The target is a zinc-finger domain-containing protein from Eubacteriales, or possibly one domain of it: MPDSVRPVCKRCLLADVDVDGLYKKVSELIELMPEDVRADSELYSYRLEICKRCDSLENGICRECGCLVELRAAARKNYCPSVYKFWKSVENVGS

The starting design, an 83-residue minibinder, is the first reference: SDEFEEAERLKRAVPRLARRFERAFEAGASDRELMRIVRRELRSMARSPEGRRLALAVRATLQFAIEMRDDPEISYELIRRLQ

Predicted complex (target, then binder):
């Protein structure tokens, strides 16, 4: 009898693994963020590219904090939970 | 079936987690403490494929409430929806 190993995709975002509409749920949540809270598309993509190359990423979750990175990266004031802070908080610009 | 009984157990566990989370959230618990509550309670729930899917969805919702903490209308609505 095979031991079913949970598919662990290192360096995969939630969008890459598509678990029963979880990515759709995350996308809907991000759409609820006010515009002044939400990272713009350039900042968001920048943060996610860093997370995609990080050894702590498994199936969309950062092992440093146990957070879904696609949610954490979407808020401008959030930061990478690693002690190395691979990406940092961005407060409102030009306010 | 065993899947039905697991689903019934999960239906009771999620509101209990949400109430516990809300209490700590209202009391000013840190993001770390709040995620610790979530992870602890969800570990006992994720014993089947259905449980794991539900646990991930609940995690996403409660994590989002933390992210939106400065907007109580959004954050509390999400927490209360789980109750």
């Amino acid at each position: 009898m095979p031991d079913s190993v949970r598919p662990v995709c290192k360096r995969c975002l939630l969008a890459d693994v598509d678990v029963d509409g979880l990515y759709k749920k995350v996308s809907e949540l991000i759409e609820l963020m006010p515009e002044d809270v939400r990272a713009d598309s350039e900042l968001y993509s920048y943060r996610l590219e860093i997370c995609k190359r990080c050894d702590s990423l498994e199936n969309g979750i950062c092992r440093e904090c146990g957070c879904l990175v696609e949610l954490r990266a979407a808020a401008r004031k959030n930061y990478c939970p690693s002690v190395y802070k691979f990406w940092k908080s961005v407060e409102n610009v030009g306010s | 079936s065993d899947e039905f009984e697991e689903a019934e157990r999960l239906k009771r566990a999620v509101p209990r987690l949400a109430r516990r989370f809300e209490r700590a959230f209202e009391a000013g618990a840190s993001d770390r403490e709040l995620m610790r509550i979530v992870r602890r309670e969800l570990r006992s729930m994720a014993r089947s494929p259905e449980g794991r899917r539900l646990a991930l969805a609940v995690r996403a919702t409660l994590q989002f409430a933390i992210e939106m903490r400065d907007d109580p209308e959004i954050s509390y609505e999400l927490i209360r929806r789980l109750q």

The site combines nonpolar residues on the target's helices, including L22, L29, L32 and L71, with loop residues such as M33, C67 and L68, and charged side chains such as D20, K25, R72 and K77. The starting binder meets it mainly through helix 3. All structures here are computed, and each verdict on binding comes from assessing those models, with nothing measured.

The first variant carries Q63L in binder helix 3, and predicted binding is greatly reduced. In the reference, Q63 lies against target C67 and L71 and hydrogen-bonds to the backbone of target L68. Leucine's side chain cannot form that bond, which may be why the variant has no reliable placement on the target.

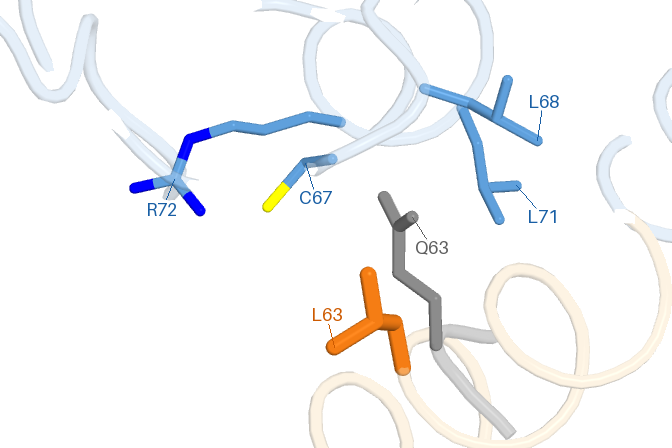
Q63L beside target C67, L68, L71 and R72, with the old side chain in gray, the new one in orange and target residues in blue. Each close-up shows one of several predicted models, with close polar atoms joined by dashes; the description keeps to bonds found in a majority of the models.

K11E, in binder helix 1, leaves predicted binding essentially unchanged. Neither lysine nor glutamate keeps up a contact with the target, so the charge reversal probably falls outside the interface. Binder R59 picks up a contact with target I61, to no evident benefit, and K11 stays.

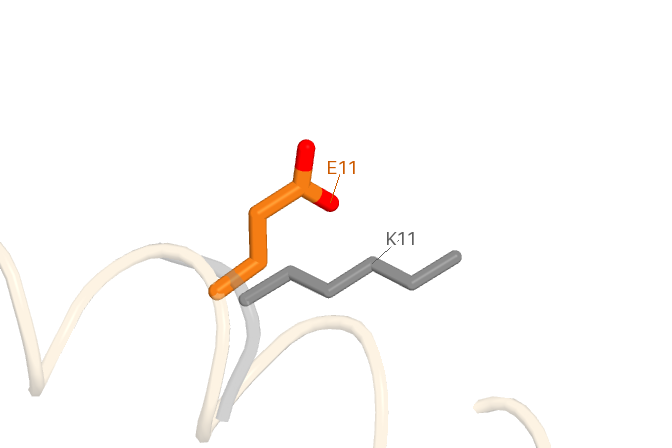
K11E on the binder, with no target residue near enough to draw.

With M68Y in helix 3, the binder underperforms badly in silico. Its methionine rests on target M33 and P34, whereas the tyrosine variant cannot be placed with confidence. A flexible side chain may follow this target loop more easily than a broad, rigid ring.

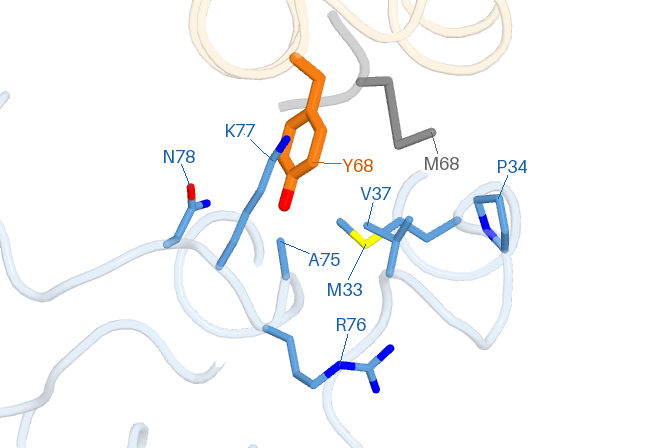
M68Y among target M33, P34, V37, A75 and N78.

The replacement R53I, also in helix 3, sharply reduces predicted binding. Binder R53 lies along target D20 and forms a salt bridge with it. Isoleucine has neither the charge nor the reach of arginine, a plausible reason why the modelled complex becomes uncertain.

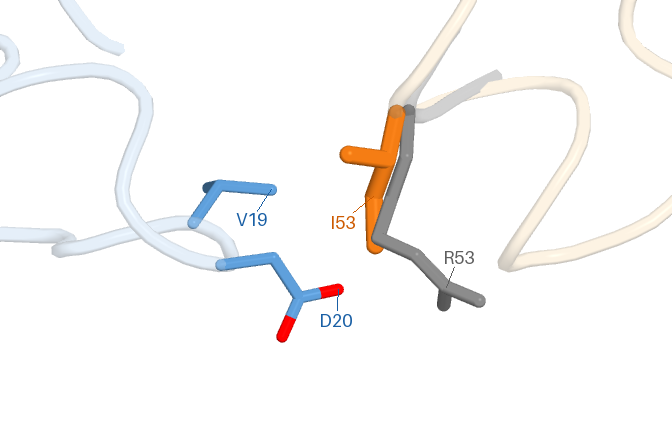
R53I near target V19 and D20, with the variant laid onto the reference pose.

R53L puts leucine at the same position and falls far below the reference in silico. Again no dependable pose emerges. Leucine suits a helix better than isoleucine does, so the shared result points to the lost pairing with target D20 more than to helix stability.

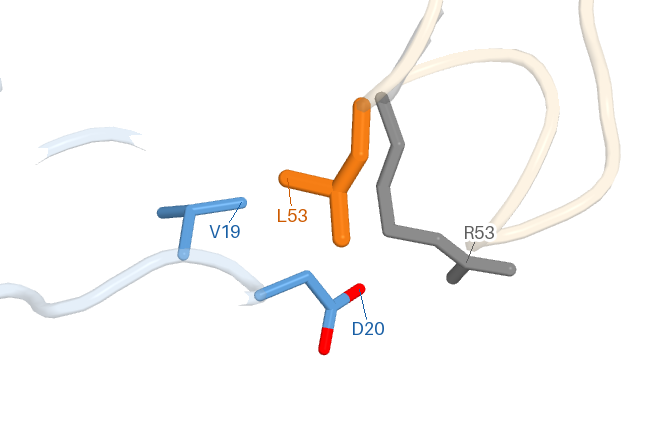
R53L superimposed on the reference pose, beside target V19 and D20.

Back at binder position 63, Q63M reduces predicted binding, though less severely than leucine did. Methionine resembles glutamine in length and flexibility, yet this variant's placement is also uncertain. Both replacements remove the amide, suggesting that its hydrogen bond to the target L68 backbone matters beyond simply filling space.

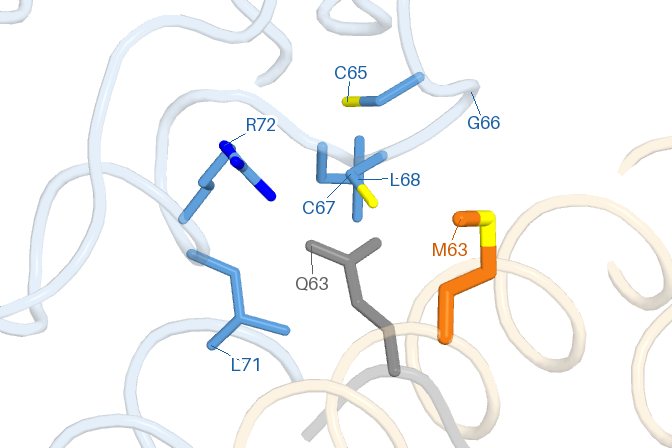
Q63M with target C65, G66, C67, L68, L71 and R72.

F64N, in helix 3, brings a large reduction in predicted binding. The binder's phenylalanine sits among target L29, L32, M33 and L71, a hydrophobic patch well suited to an aromatic ring. Small, polar asparagine probably cannot cover that surface, and no convincing arrangement of the two chains remains.

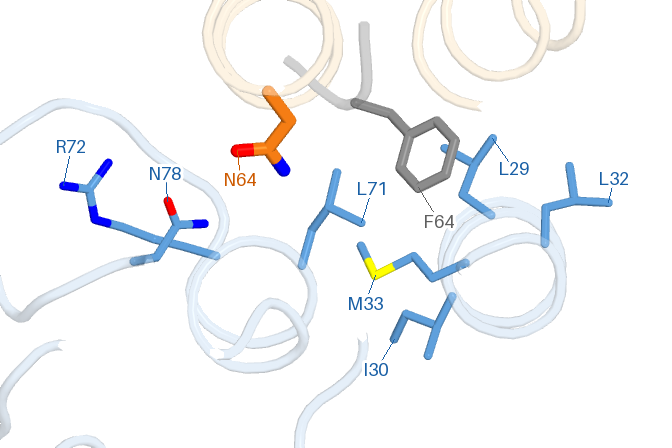
F64N facing target L29, L32, M33 and L71.

The next variant, T61E in helix 3, greatly improves predicted binding. Threonine only grazes target K25 and L29, while the longer glutamate lies against K25 and forms a salt bridge with it. Other contacts appear too: binder D31 pairs with target R72, binder R32 hydrogen-bonds to the backbone of target E64, and binder E67 rests against target R72. The new charge pair may help seat the binder so that helix 2 also engages. This variant becomes the reference.

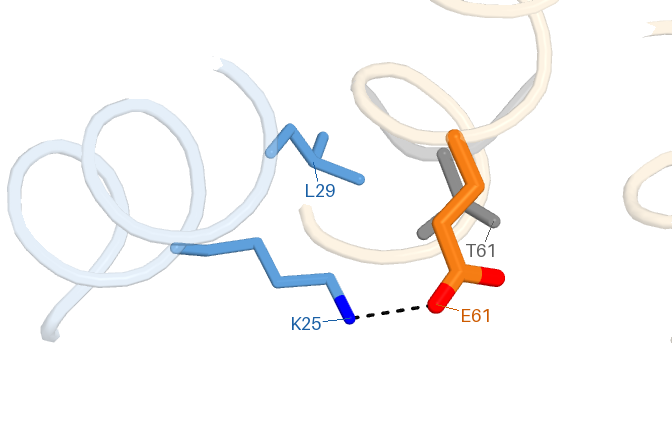
T61E alongside target K25 and L29.

Added to that reference, A60L strongly underperforms in silico. The alanine in binder helix 3 only brushes target L22, K25, L29, L68 and L71, whereas leucine presses on target K25, V26, L29 and L68. Binder M35 gains contact with target C67, and binder E67 with target M33. However, binder E61 loses its packing against target K25, and E67 loses both its packing and its salt bridge with target R72. The extra bulk seems to disturb its neighbors, so alanine stays.

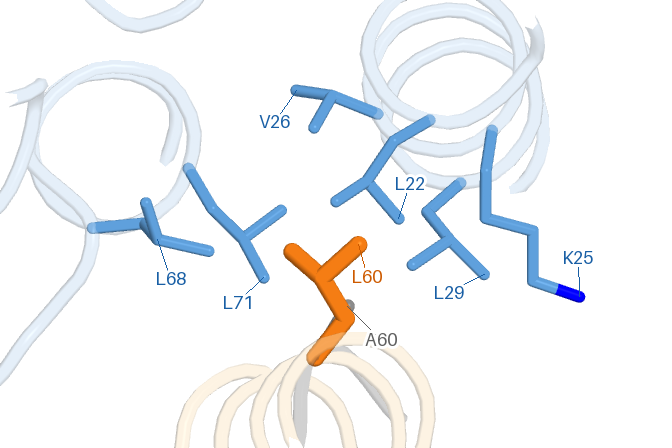
A60L surrounded by target L22, K25, V26, L29, L68 and L71.

When the binder takes E61W, predicted binding is much reduced. Tryptophan touches target L22, K25, V26, L29 and L71, but the salt bridge to K25 is gone and the binder sits in a different pose. Wider hydrophobic contact apparently cannot make up for those changes.

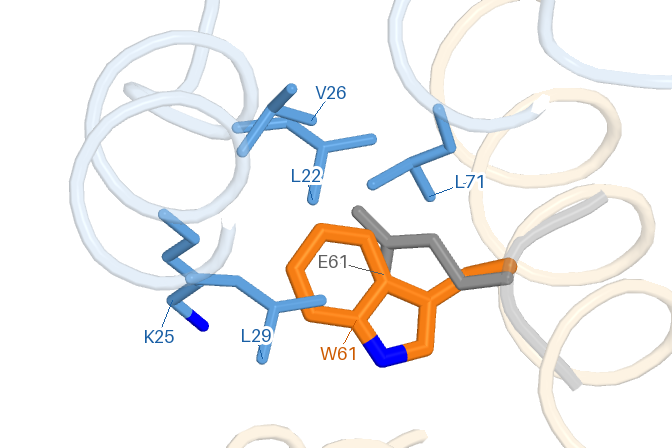
E61W with target L22, K25, V26, L29 and L71, the old binder laid onto the new pose.

E61F places a smaller aromatic ring there and also underperforms by a wide margin in silico. This time the binder has no trustworthy placement. Threonine, tryptophan and phenylalanine all trail glutamate, which supports the idea that a negative charge opposite target K25 is what this position contributes.

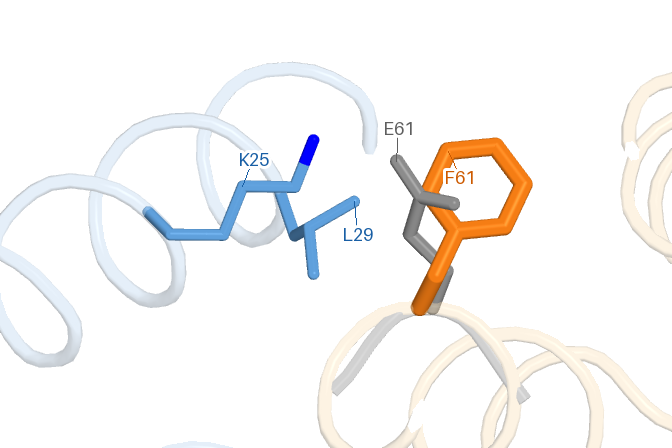
E61F beside target K25 and L29, with the variant overlaid on the reference pose.

With R52K in helix 3, predicted binding is about the same. Binder R52 makes only glancing contact with target D3, S4 and D20, and lysine makes none that persists. There seems to be little to lose in this exchange, and the reference keeps arginine.

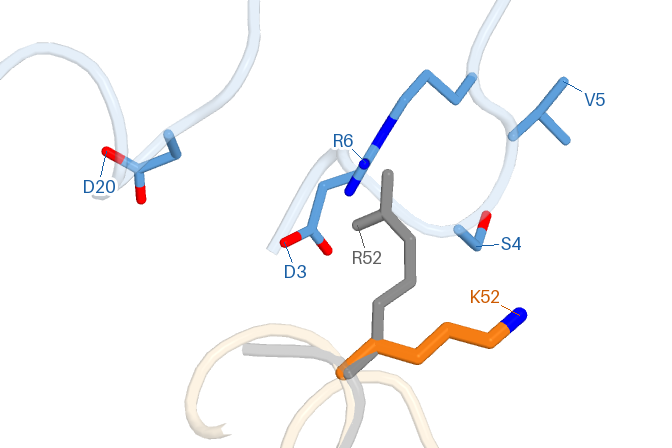
R52K near target D3, S4, V5, R6 and D20.

E67Q, further along helix 3, performs on a par with the reference in silico. Glutamate lies against target R72, forms a salt bridge with it and hydrogen-bonds to target N78. Glutamine instead bonds to the backbone of target L71 and R72 and leans on L71. In helix 2, binder D31 and R32 lose their links to target R72 and E64, while binder M35 meets target C67. Binder R39 moves its hydrogen bond from the backbone of target C65 to that of target R63, and settles against C65. Gains and losses appear to cancel, and the replacement is not kept.

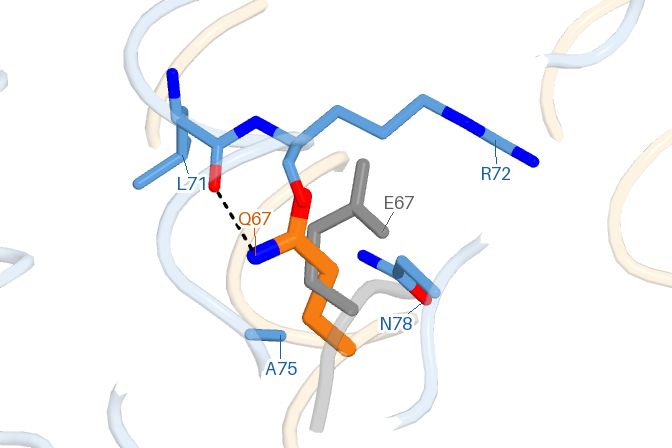
E67Q with target L71, R72, A75 and N78.

E67I, at the same position, improves predicted binding. Isoleucine gives up glutamate's polar links to target R72 and N78 and nestles against target M33, L71 and A75. Binder M35 and R39 rearrange as they did with glutamine, binder R32 again loses its hydrogen bond, and binder M68 leaves target V37. Since much of this also happens with E67Q, the advantage plausibly comes from isoleucine's nonpolar fit, perhaps helped by binder D31 keeping its salt bridge. The reference now carries T61E and E67I.

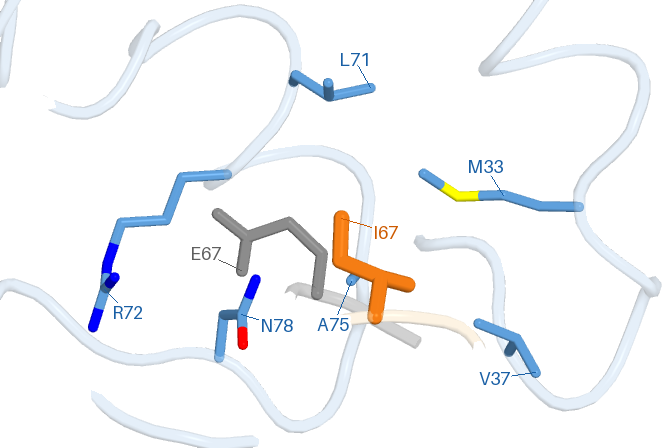
E67I among target M33, V37, L71, R72, A75 and N78.

A57G, in helix 3, makes no appreciable difference to predicted binding. The binder's alanine rests on target K25, while glycine only skims target L22 and K25. That methyl contact seems to contribute little, but removing it offers no gain, so A57 remains.

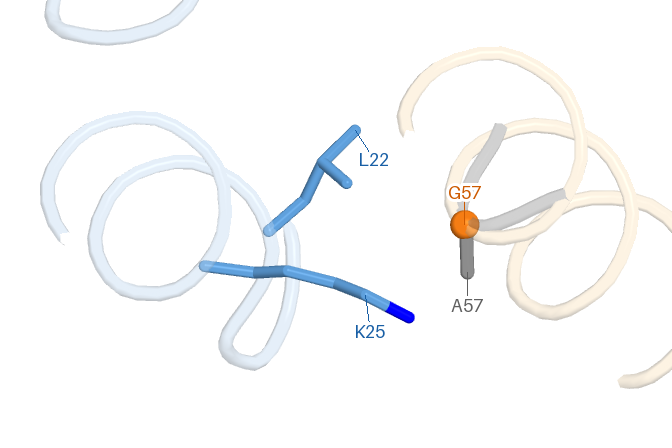
A57G opposite target L22 and K25.

The R52Q variant roughly matches the reference in silico. In the current model, binder R52 touches target S4 and hydrogen-bonds to its backbone, whereas glutamine lies against target V5. Together with the lysine result, this suggests that contacts with the target's N-terminal stretch are easily exchanged. Arginine is retained.

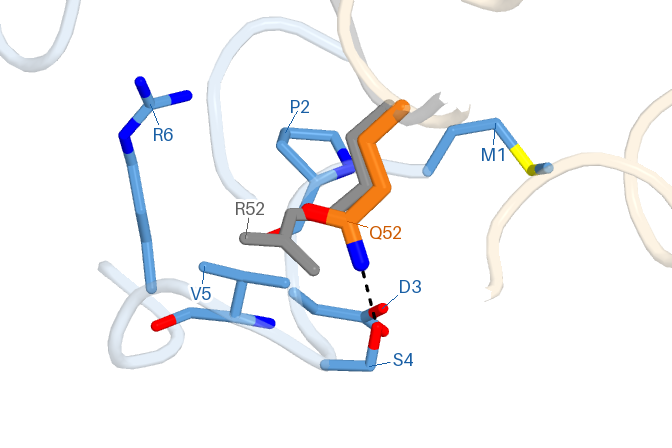
R52Q beside the target segment from M1 to R6.

In binder helix 2, D31P leaves predicted binding effectively unchanged. Aspartate's salt bridge to target R72 disappears, and proline finds no lasting contact. Proline often disrupts helices, but this position lies near the start of one, where it is usually easier to accommodate. The replacement is not carried forward.

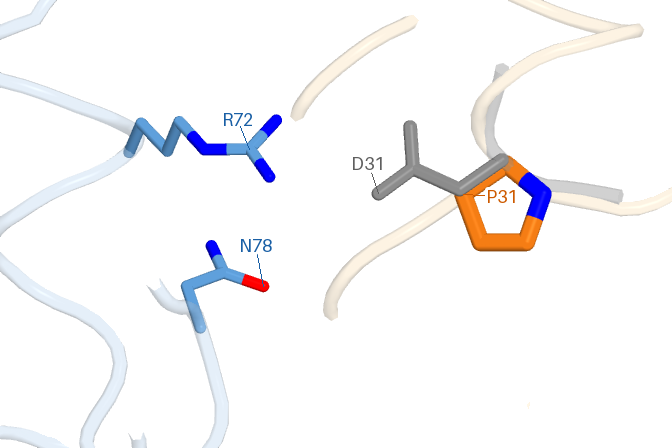
D31P near target R72 and N78.

With D31S, predicted binding again stays about level. Serine comes just within reach of target R72 and cannot form a salt bridge. Both replacements at binder position 31 thus suggest that this charge pair is dispensable, though the contacts alone do not explain why it matters less than others. D31 stays.

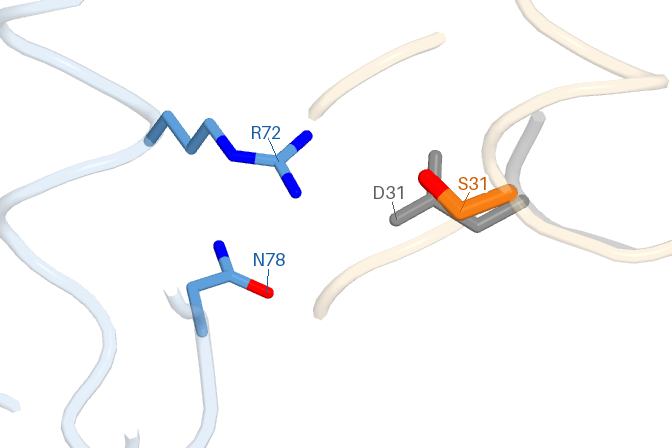
D31S with target R72 and N78.

The best design overall carries T61E and E67I, has a confidently predicted interface and far outperforms the starting design in silico: SDEFEEAERLKRAVPRLARRFERAFEAGASDRELMRIVRRELRSMARSPEGRRLALAVRAELQFAIIMRDDPEISYELIRRLQ

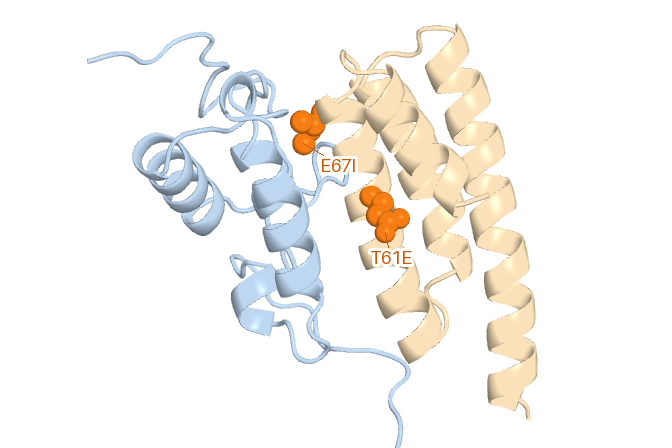
The whole final complex, with the target in pale blue, the binder in pale orange and the side chains from T61E and E67I as orange spheres.

Against this target, the predictions favor a binder helix that covers the nonpolar surface and matches the polar groups around it. The hydrophobic contact calls for a large nonpolar side chain like binder F64 against target L29, L32, M33 and L71, an aliphatic one like binder I67 against target M33, L71 and A75, and a flexible one like binder M68 beside target P34. The favored polar partners are glutamate at binder position 61 for target K25, glutamine at 63 for the target L68 backbone, and arginine at 53 next to target D20, although the final model shows that last pair in contact without a salt bridge. Binder M35, R39 and R59 also meet the target loop spanning I61 to L68, and binder D70 pairs with target K77, but no variant tests their importance.

Binder positions 11, 31, 52 and 57 tolerate the replacements tried, with no predicted gain. The models disfavor nonpolar replacements at binder positions 53 and 63, aromatic rings at 61, a small polar residue at 64 and tyrosine at 68. They also favor keeping position 60 small, since a larger side chain there can touch more of the target and still reduce predicted binding.